Side-chain edits in a nanobody designed against a RidA family protein

The target was a RidA family protein from an Ignavibacteriales bacterium.

Target sequence: MARASTTSVIQEGTPIGPYSPAVRVGSFLFVSGQIGLNPDTQTLAGRDIRSQTDQALRNLNAILQKAGYDSSHVIQCTIYLKDMNDFQDMNLTYGGYFSESAYPARTTVEVSNLPRGAIIEIAAIAFKP

Starting nanobody, numbered sequentially rather than by an antibody scheme: QVQLVESGGGLVQPGGSLRLSCAASGSISRFKRVGWYRQAPGEQRESVASMISEDFINYADSVKGRFTISRDNAKNTVALQMNSLKPEDTAVYYCHAREVTTKKIIDYWGQGTQVTVSS

The predicted pose of the binder on its target:
Amino acid sequence: MARASTTSVIQEGTPIGPYSPAVRVGSFLFVSGQIGLNPDTQTLAGRDIRSQTDQALRNLNAILQKAGYDSSHVIQCTIYLKDMNDFQDMNLTYGGYFSESAYPARTTVEVSNLPRGAIIEIAAIAFKP
Amino acid sequence: QVQLVESGGGLVQPGGSLRLSCAASGSISRFKRVGWYRQAPGEQRESVASMISEDFINYADSVKGRFTISRDNAKNTVALQMNSLKPEDTAVYYCHAREVTTKKIIDYWGQGTQVTVSS
């Protein structure tokens, strides 16, 4: 059967818009971009890049765990920054979440705007055979 | 500056259990990530388990369901509960901690403790 892999939608709370938190296709998990929104308060974790990066990565991890993955399975991240001057502070916070021997592939770009006034958004692809 | 000291290794029969402990010379609450790595003879060092928080824990696929990592900030220790041990788990186990300061990421390693799973 050529389509042995299955496609499934990962649920995380009440749907916010016309997108899934994650979609699994076979061994791959495609995780929607996460901003630094505190899930309990529905507000950004702070105004600074370190607080929002921290929260965005925790939100990403929650989705990974729900799908049976963890951050060691992340093979690619795409980082959207409101201000590229935040790059180094973002890197320090980001680097604390991954193993030095297994950092994901990464693209970082500056953008004009992000949802909810966020200053960072992180999307990810994970793989687990 | 910071020292990590492992204990609890030893010889155990297949199917047995061991609990590894890692004591830190400073407060472990300063570490962003704590974890355990292992290295068997002739192999690369591999991550076994790591923990940022109770809701952010990674396990190697080969140990998932059998090993449990925990940290006790009050006792300044990190533990690895190892159940249903297999000969393939034989390795030197290293405690690891990662600190993120305002300027850099710092990794700390213990000296290692031997775990041998054999009849």

All structures and binding effects were computed rather than measured, and may be in error.

The first candidate carried D107E in CDR3, where binder Asp107 lay near the like-charged target Glu100. Much weaker binding was computed than for the starting design, which remained the baseline. The variant could not be placed reliably on the target. The longer side chain may have brought the negative charges closer together.

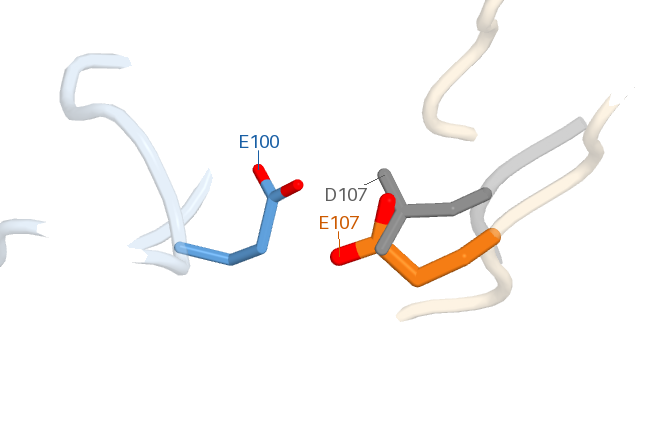
D107E beside target Glu100, with the old side chain gray, the new one orange and the target blue. Dashes in these pictures mark polar contacts in a single prediction; the text follows the consensus of the predictions, so the two can differ.

The next candidate combined D55E and Y59D in CDR2 with V100Y in CDR3. Binder Asp55 and Tyr59 had made backbone hydrogen bonds to target Asn61 and Asp70, respectively, and Val100 had rested against target Leu92. Predicted binding deteriorated sharply, and no dependable complex emerged. Crowding by Tyr100 or repulsion between Asp59 and target Asp70 was plausible, but the effects could not be separated.

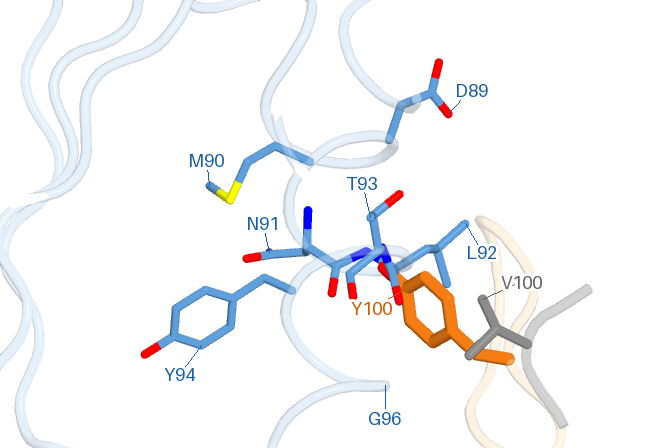
V100Y overlaid on the earlier pose, near target Asn91, Leu92, Thr93 and Gly96.

N58G removed a CDR2 side chain that lay against target Asp70 and hydrogen-bonded to Ser71. Carrying this edit, the binder was greatly impaired in modelled binding relative to the baseline. Its position became uncertain, probably because glycine gave up those interactions and loosened the backbone.

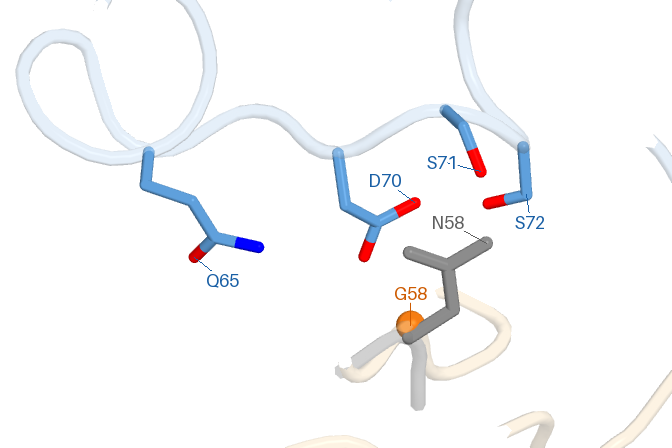
N58G with target Gln65, Asp70, Ser71 and Ser72.

T101H replaced a CDR3 threonine that only grazed target Arg50 and Leu92. Binding was expected to fall far below the baseline. No convincing arrangement was found, and the faint original contacts did not explain so large a loss.

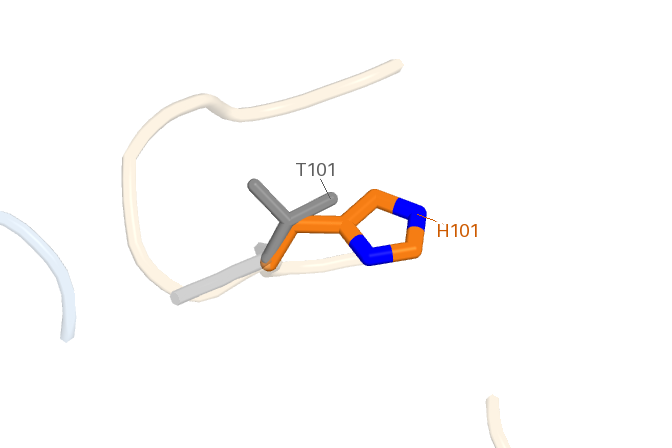
T101H, with no target residue close enough to be drawn.

Another candidate joined K32Y and R33S in CDR1 with T102G in CDR3. Binder Lys32 had formed a salt bridge with target Asp54, packed against Gly96 and Tyr97, and hydrogen-bonded to Tyr97. Binder Arg33 had hydrogen-bonded to the target Tyr97 backbone and touched Phe98, while binder Thr102 had made a backbone hydrogen bond to target Arg50. Far weaker binding was computed, without a credible binding geometry. Losing the CDR1 charges and hydrogen bonds was a likely contributor, although no edit was isolated.

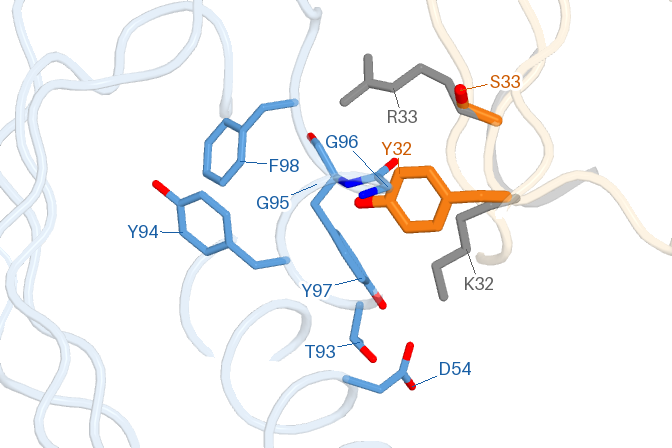
K32Y and R33S overlaid on the earlier pose, near target Asp54, Gly96, Tyr97 and Phe98.

I52V shortened a CDR2 side chain that sat against target Tyr97. Predicted binding improved, and this candidate became the baseline. Val52 kept the Tyr97 contact, and binder Arg33 gained packing against target Ser99. Valine preserves the branched, hydrophobic character that suits an aromatic neighbor, and its smaller size may have let the nearby loops settle differently.

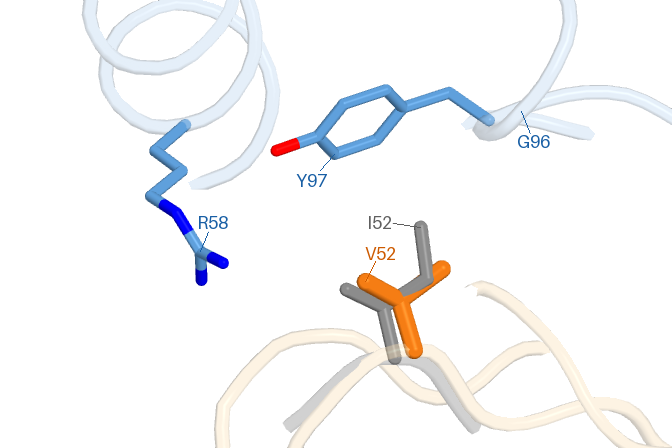
I52V with target Arg58, Gly96 and Tyr97.

K32M was then made in CDR1. Binder Lys32 still paired with target Asp54, touched Gly96 and Tyr97 and hydrogen-bonded to the latter, but also lay near the positive target Arg58. With methionine, the binder was severely impaired in predicted binding and had no well-defined placement. Methionine has similar reach but no charged amine, so the salt bridge and hydrogen bond apparently outweighed any repulsion from Arg58.

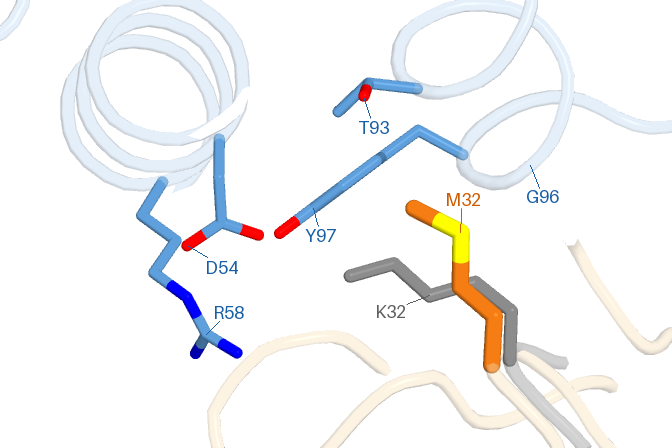
K32M with target Asp54, Arg58, Gly96 and Tyr97.

F56L in CDR2 was combined with R98L and K103N in CDR3. Binder Phe56 had nestled against target Asn61, Ser71 and Tyr97. Binder Arg98 had hydrogen-bonded to target Tyr103 and the Gly95 and Phe98 backbones, besides packing and forming a salt bridge with Glu100. Binder Lys103 had merely brushed target Gln88 and Leu92. Binding was expected to decrease steeply, and the complex was unresolved. Leucine could supply none of the arginine's polar bonds, though the other edits may also have contributed.

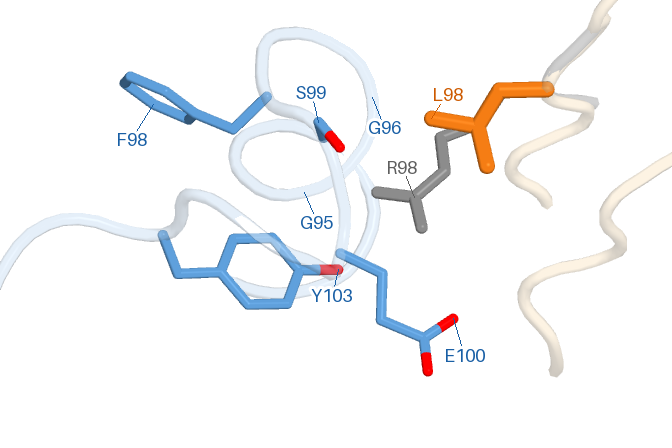
R98L overlaid on the earlier pose, near target Gly95, Phe98, Glu100 and Tyr103.

F56L was next tried alone, replacing the ring that met target Asn61, Ser71 and Tyr97. Much weaker binding was computed, with no trustworthy pose. This edit was therefore sufficient for a large loss, suggesting that the site needed the broad, flat face of phenylalanine more than hydrophobicity alone.

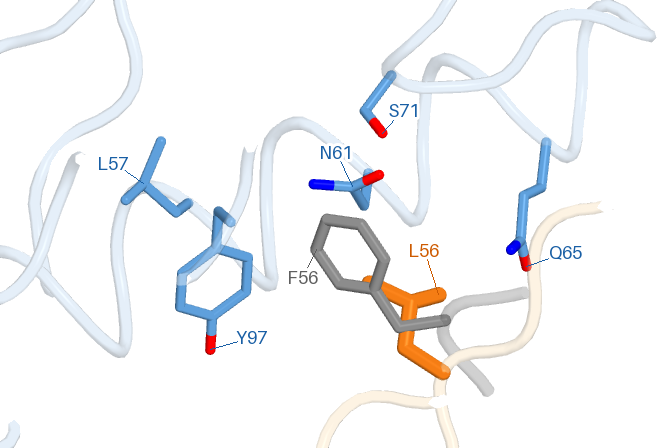
F56L with target Asn61, Gln65, Ser71 and Tyr97.

R33Y changed the CDR1 arginine that lay along target Phe98 and Ser99. Modelled binding deteriorated greatly, and new contacts could not be assigned. A rigid, neutral ring may have been unable to follow this target loop as the flexible, charged arginine did.

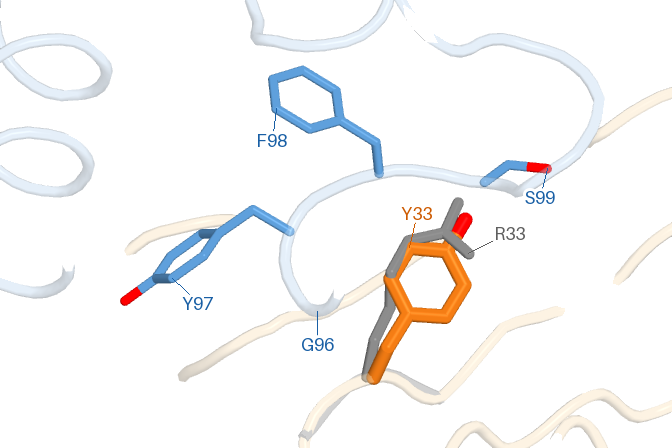
R33Y overlaid on the earlier pose, near target Tyr97, Phe98 and Ser99.

I105K replaced a CDR3 isoleucine that covered Leu92 and Gly95 on a target helix. Carrying lysine, the binder was strongly impaired in predicted binding and lacked a reliable orientation. The likely cost was placing a charge against a nonpolar patch while losing branched hydrophobic packing.

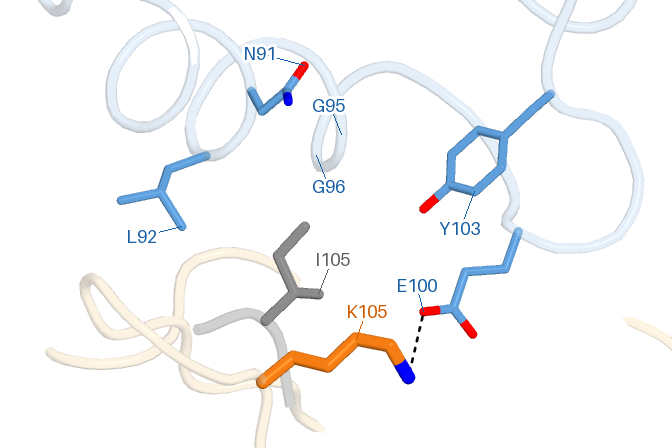
I105K with target Leu92, Gly95, Glu100 and Tyr103.

V52W, F56H and I57T were made together in CDR2. Binder Val52 and Phe56 had both touched target Tyr97, with Phe56 also meeting target Asn61 and Ser71, and binder Ile57 had made a backbone hydrogen bond to target Gln65. Binding was expected to drop far below the baseline, and the interface was left undefined. An oversized tryptophan or the smaller, more polar histidine could have disrupted packing around Tyr97, but none of these edits was tested alone.

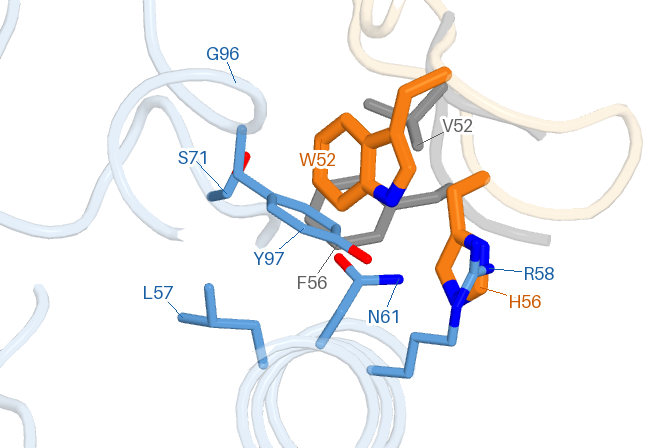
V52W and F56H overlaid on the earlier pose, near target Arg58, Asn61, Ser71 and Tyr97.

R33W put tryptophan where binder Arg33 contacted target Phe98 and Ser99. Far weaker binding was computed, and the variant could not be positioned with confidence. Together with the tyrosine result, this suggested that bulky aromatics were poor substitutes for a slender, positive side chain here.

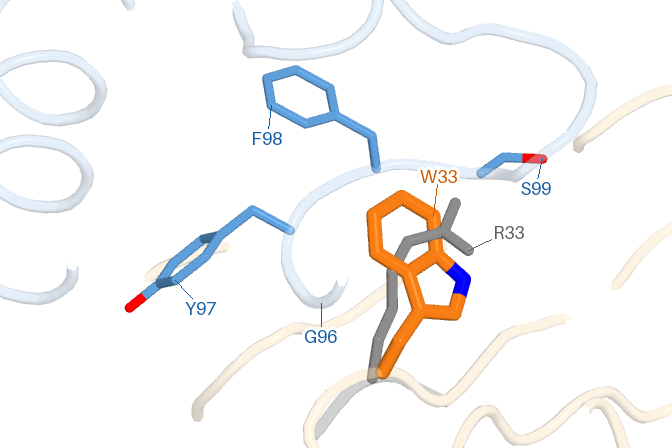
R33W overlaid on the earlier pose, near target Tyr97, Phe98 and Ser99.

The following candidate combined V52I and S53D in CDR2 with K103E in CDR3. Binder Val52 had leaned on target Tyr97, binder Ser53 had no persistent partner, and binder Lys103 had skimmed target Gln88 and Leu92. Predicted binding improved, and these edits were carried forward as the baseline. The restored Ile52 still met Tyr97, and Glu103 only grazed Leu92. Binder Asp53 formed a salt bridge with target Arg58 despite lying near target Asp54, and binder Asp55 also paired with Arg58, giving up its backbone bond to target Asn61.

Elsewhere, binder Phe56 and Arg98 gained packing against target Ala62 and Ser99, respectively. Binder Arg33 lost its contact with target Phe98, and framework Tyr37 lost its hydrogen bond to target Ser99. Acidic side chains gathering around target Arg58 offered the likeliest explanation for the gain, although S53D was never isolated.

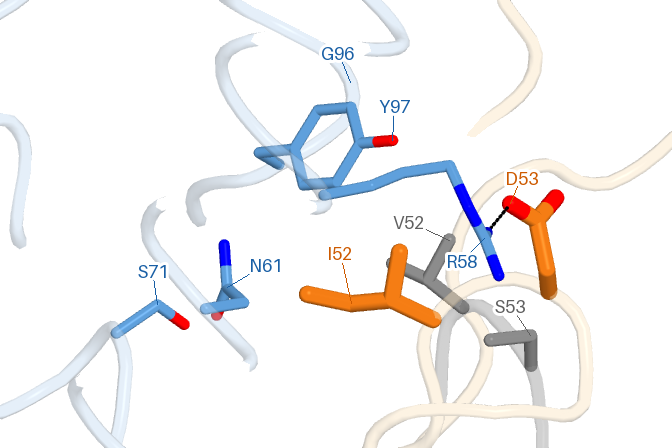
V52I and S53D with target Arg58, Asn61 and Tyr97.

R98S shortened the CDR3 arginine that hydrogen-bonded to target Tyr103 and the Gly95 and Phe98 backbones and lay against Ser99 and Glu100. With this edit, the binder was greatly impaired in modelled binding. Ser98 made no lasting contact, and binder Ile105 lost its packing against target Leu92. Serine was presumably too short to reach the arginine's partners, which may also have helped to hold CDR3 in place.

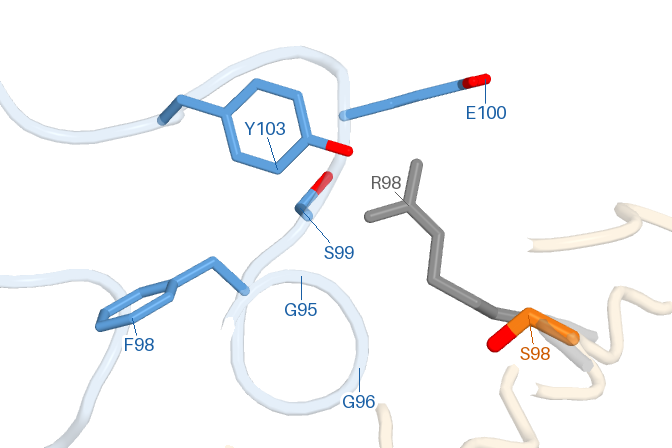
R98S with target Gly95, Phe98, Ser99, Glu100 and Tyr103.

V100I enlarged the CDR3 valine resting on target Leu92. Binding was expected to decrease relative to the baseline, though less drastically than with R98S. Ile100 touched both Leu92 and Gly96 of the target. Framework Tyr37 and Asp61 gained hydrogen bonds to target Ser99 and His73, respectively, and binder Arg98 exchanged packing against target Ser99 for a salt bridge with Glu100. These added contacts did not explain the decline, and valine was retained.

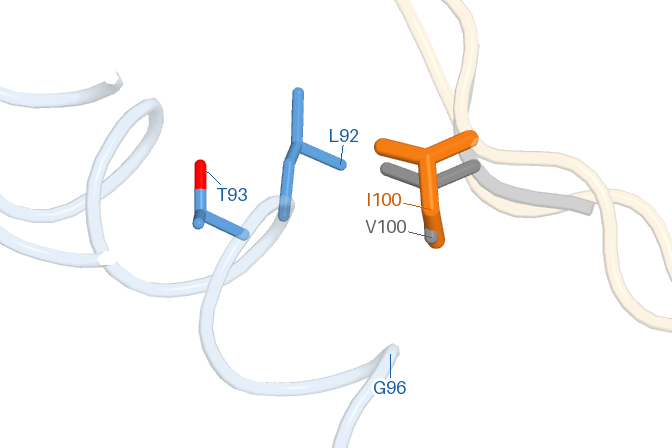
V100I with target Leu92, Thr93 and Gly96.

T102E altered the CDR3 residue whose backbone hydrogen-bonded to target Arg50. Predicted binding remained comparable, and the edit was not kept. Glu102 preserved the backbone bond without adding a salt bridge. Binder Tyr37 gained a hydrogen bond to target Ser99, while binder Phe56 and Arg98 lost packing against target Ala62 and Ser99, respectively. A contact made through the backbone probably depended little on this side-chain exchange.

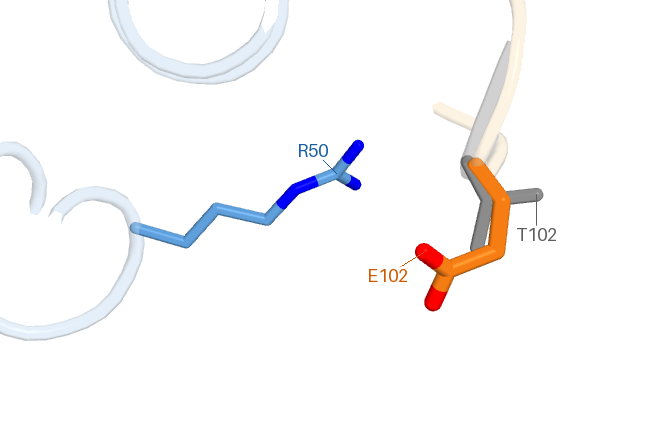
T102E with target Arg50.

The best design was the candidate produced by V52I, S53D and K103E, and its predicted binding was far better than that of the starting nanobody. Because position 52 had returned to isoleucine, it differed from the start only by S53D and K103E. Its interface was modelled with confidence.

Final sequence: QVQLVESGGGLVQPGGSLRLSCAASGSISRFKRVGWYRQAPGEQRESVASMIDEDFINYADSVKGRFTISRDNAKNTVALQMNSLKPEDTAVYYCHAREVTTEKIIDYWGQGTQVTVSS

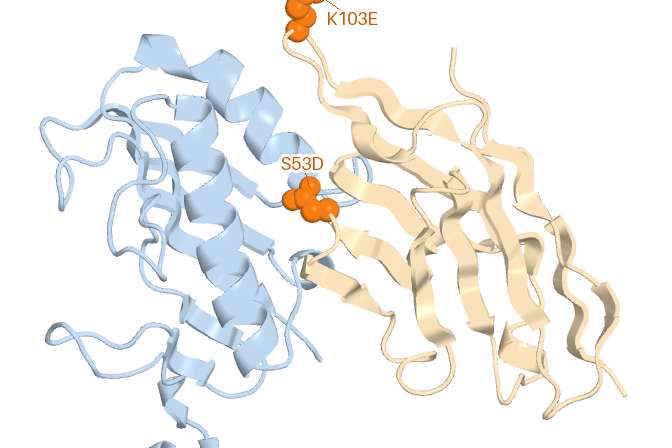
The whole final complex, with the target pale blue, the binder pale orange and side chains that differ from the start as orange spheres.

Against this target, the predictions favored long, positive side chains at binder positions 32, 33 and 98: lysine to meet target Asp54 and Tyr97, arginine beside target Ser99, and arginine to hydrogen-bond with target Tyr103 and the Gly95 and Phe98 backbones. They also favored closely fitted hydrophobic residues, namely isoleucine or valine at 52 against target Tyr97, phenylalanine at 56, which finally lay against target Arg58, Asn61 and Ala62, and binder Val100 and Ile105 over target Leu92. Binder Asn58 suited target Asp70 and Ser71, and aspartates at binder positions 53 and 55, paired with target Arg58, accompanied the best result.

The predictions disfavored removing the charge at binder position 32, aromatics at 33, leucine at 56, glycine at 58, a short side chain at 98, extra bulk at 100 or 101, lysine at 105 and a longer acid at 107. They accommodated new negative charges at 53, 102 and 103, where the original side chains had contributed little to the interface.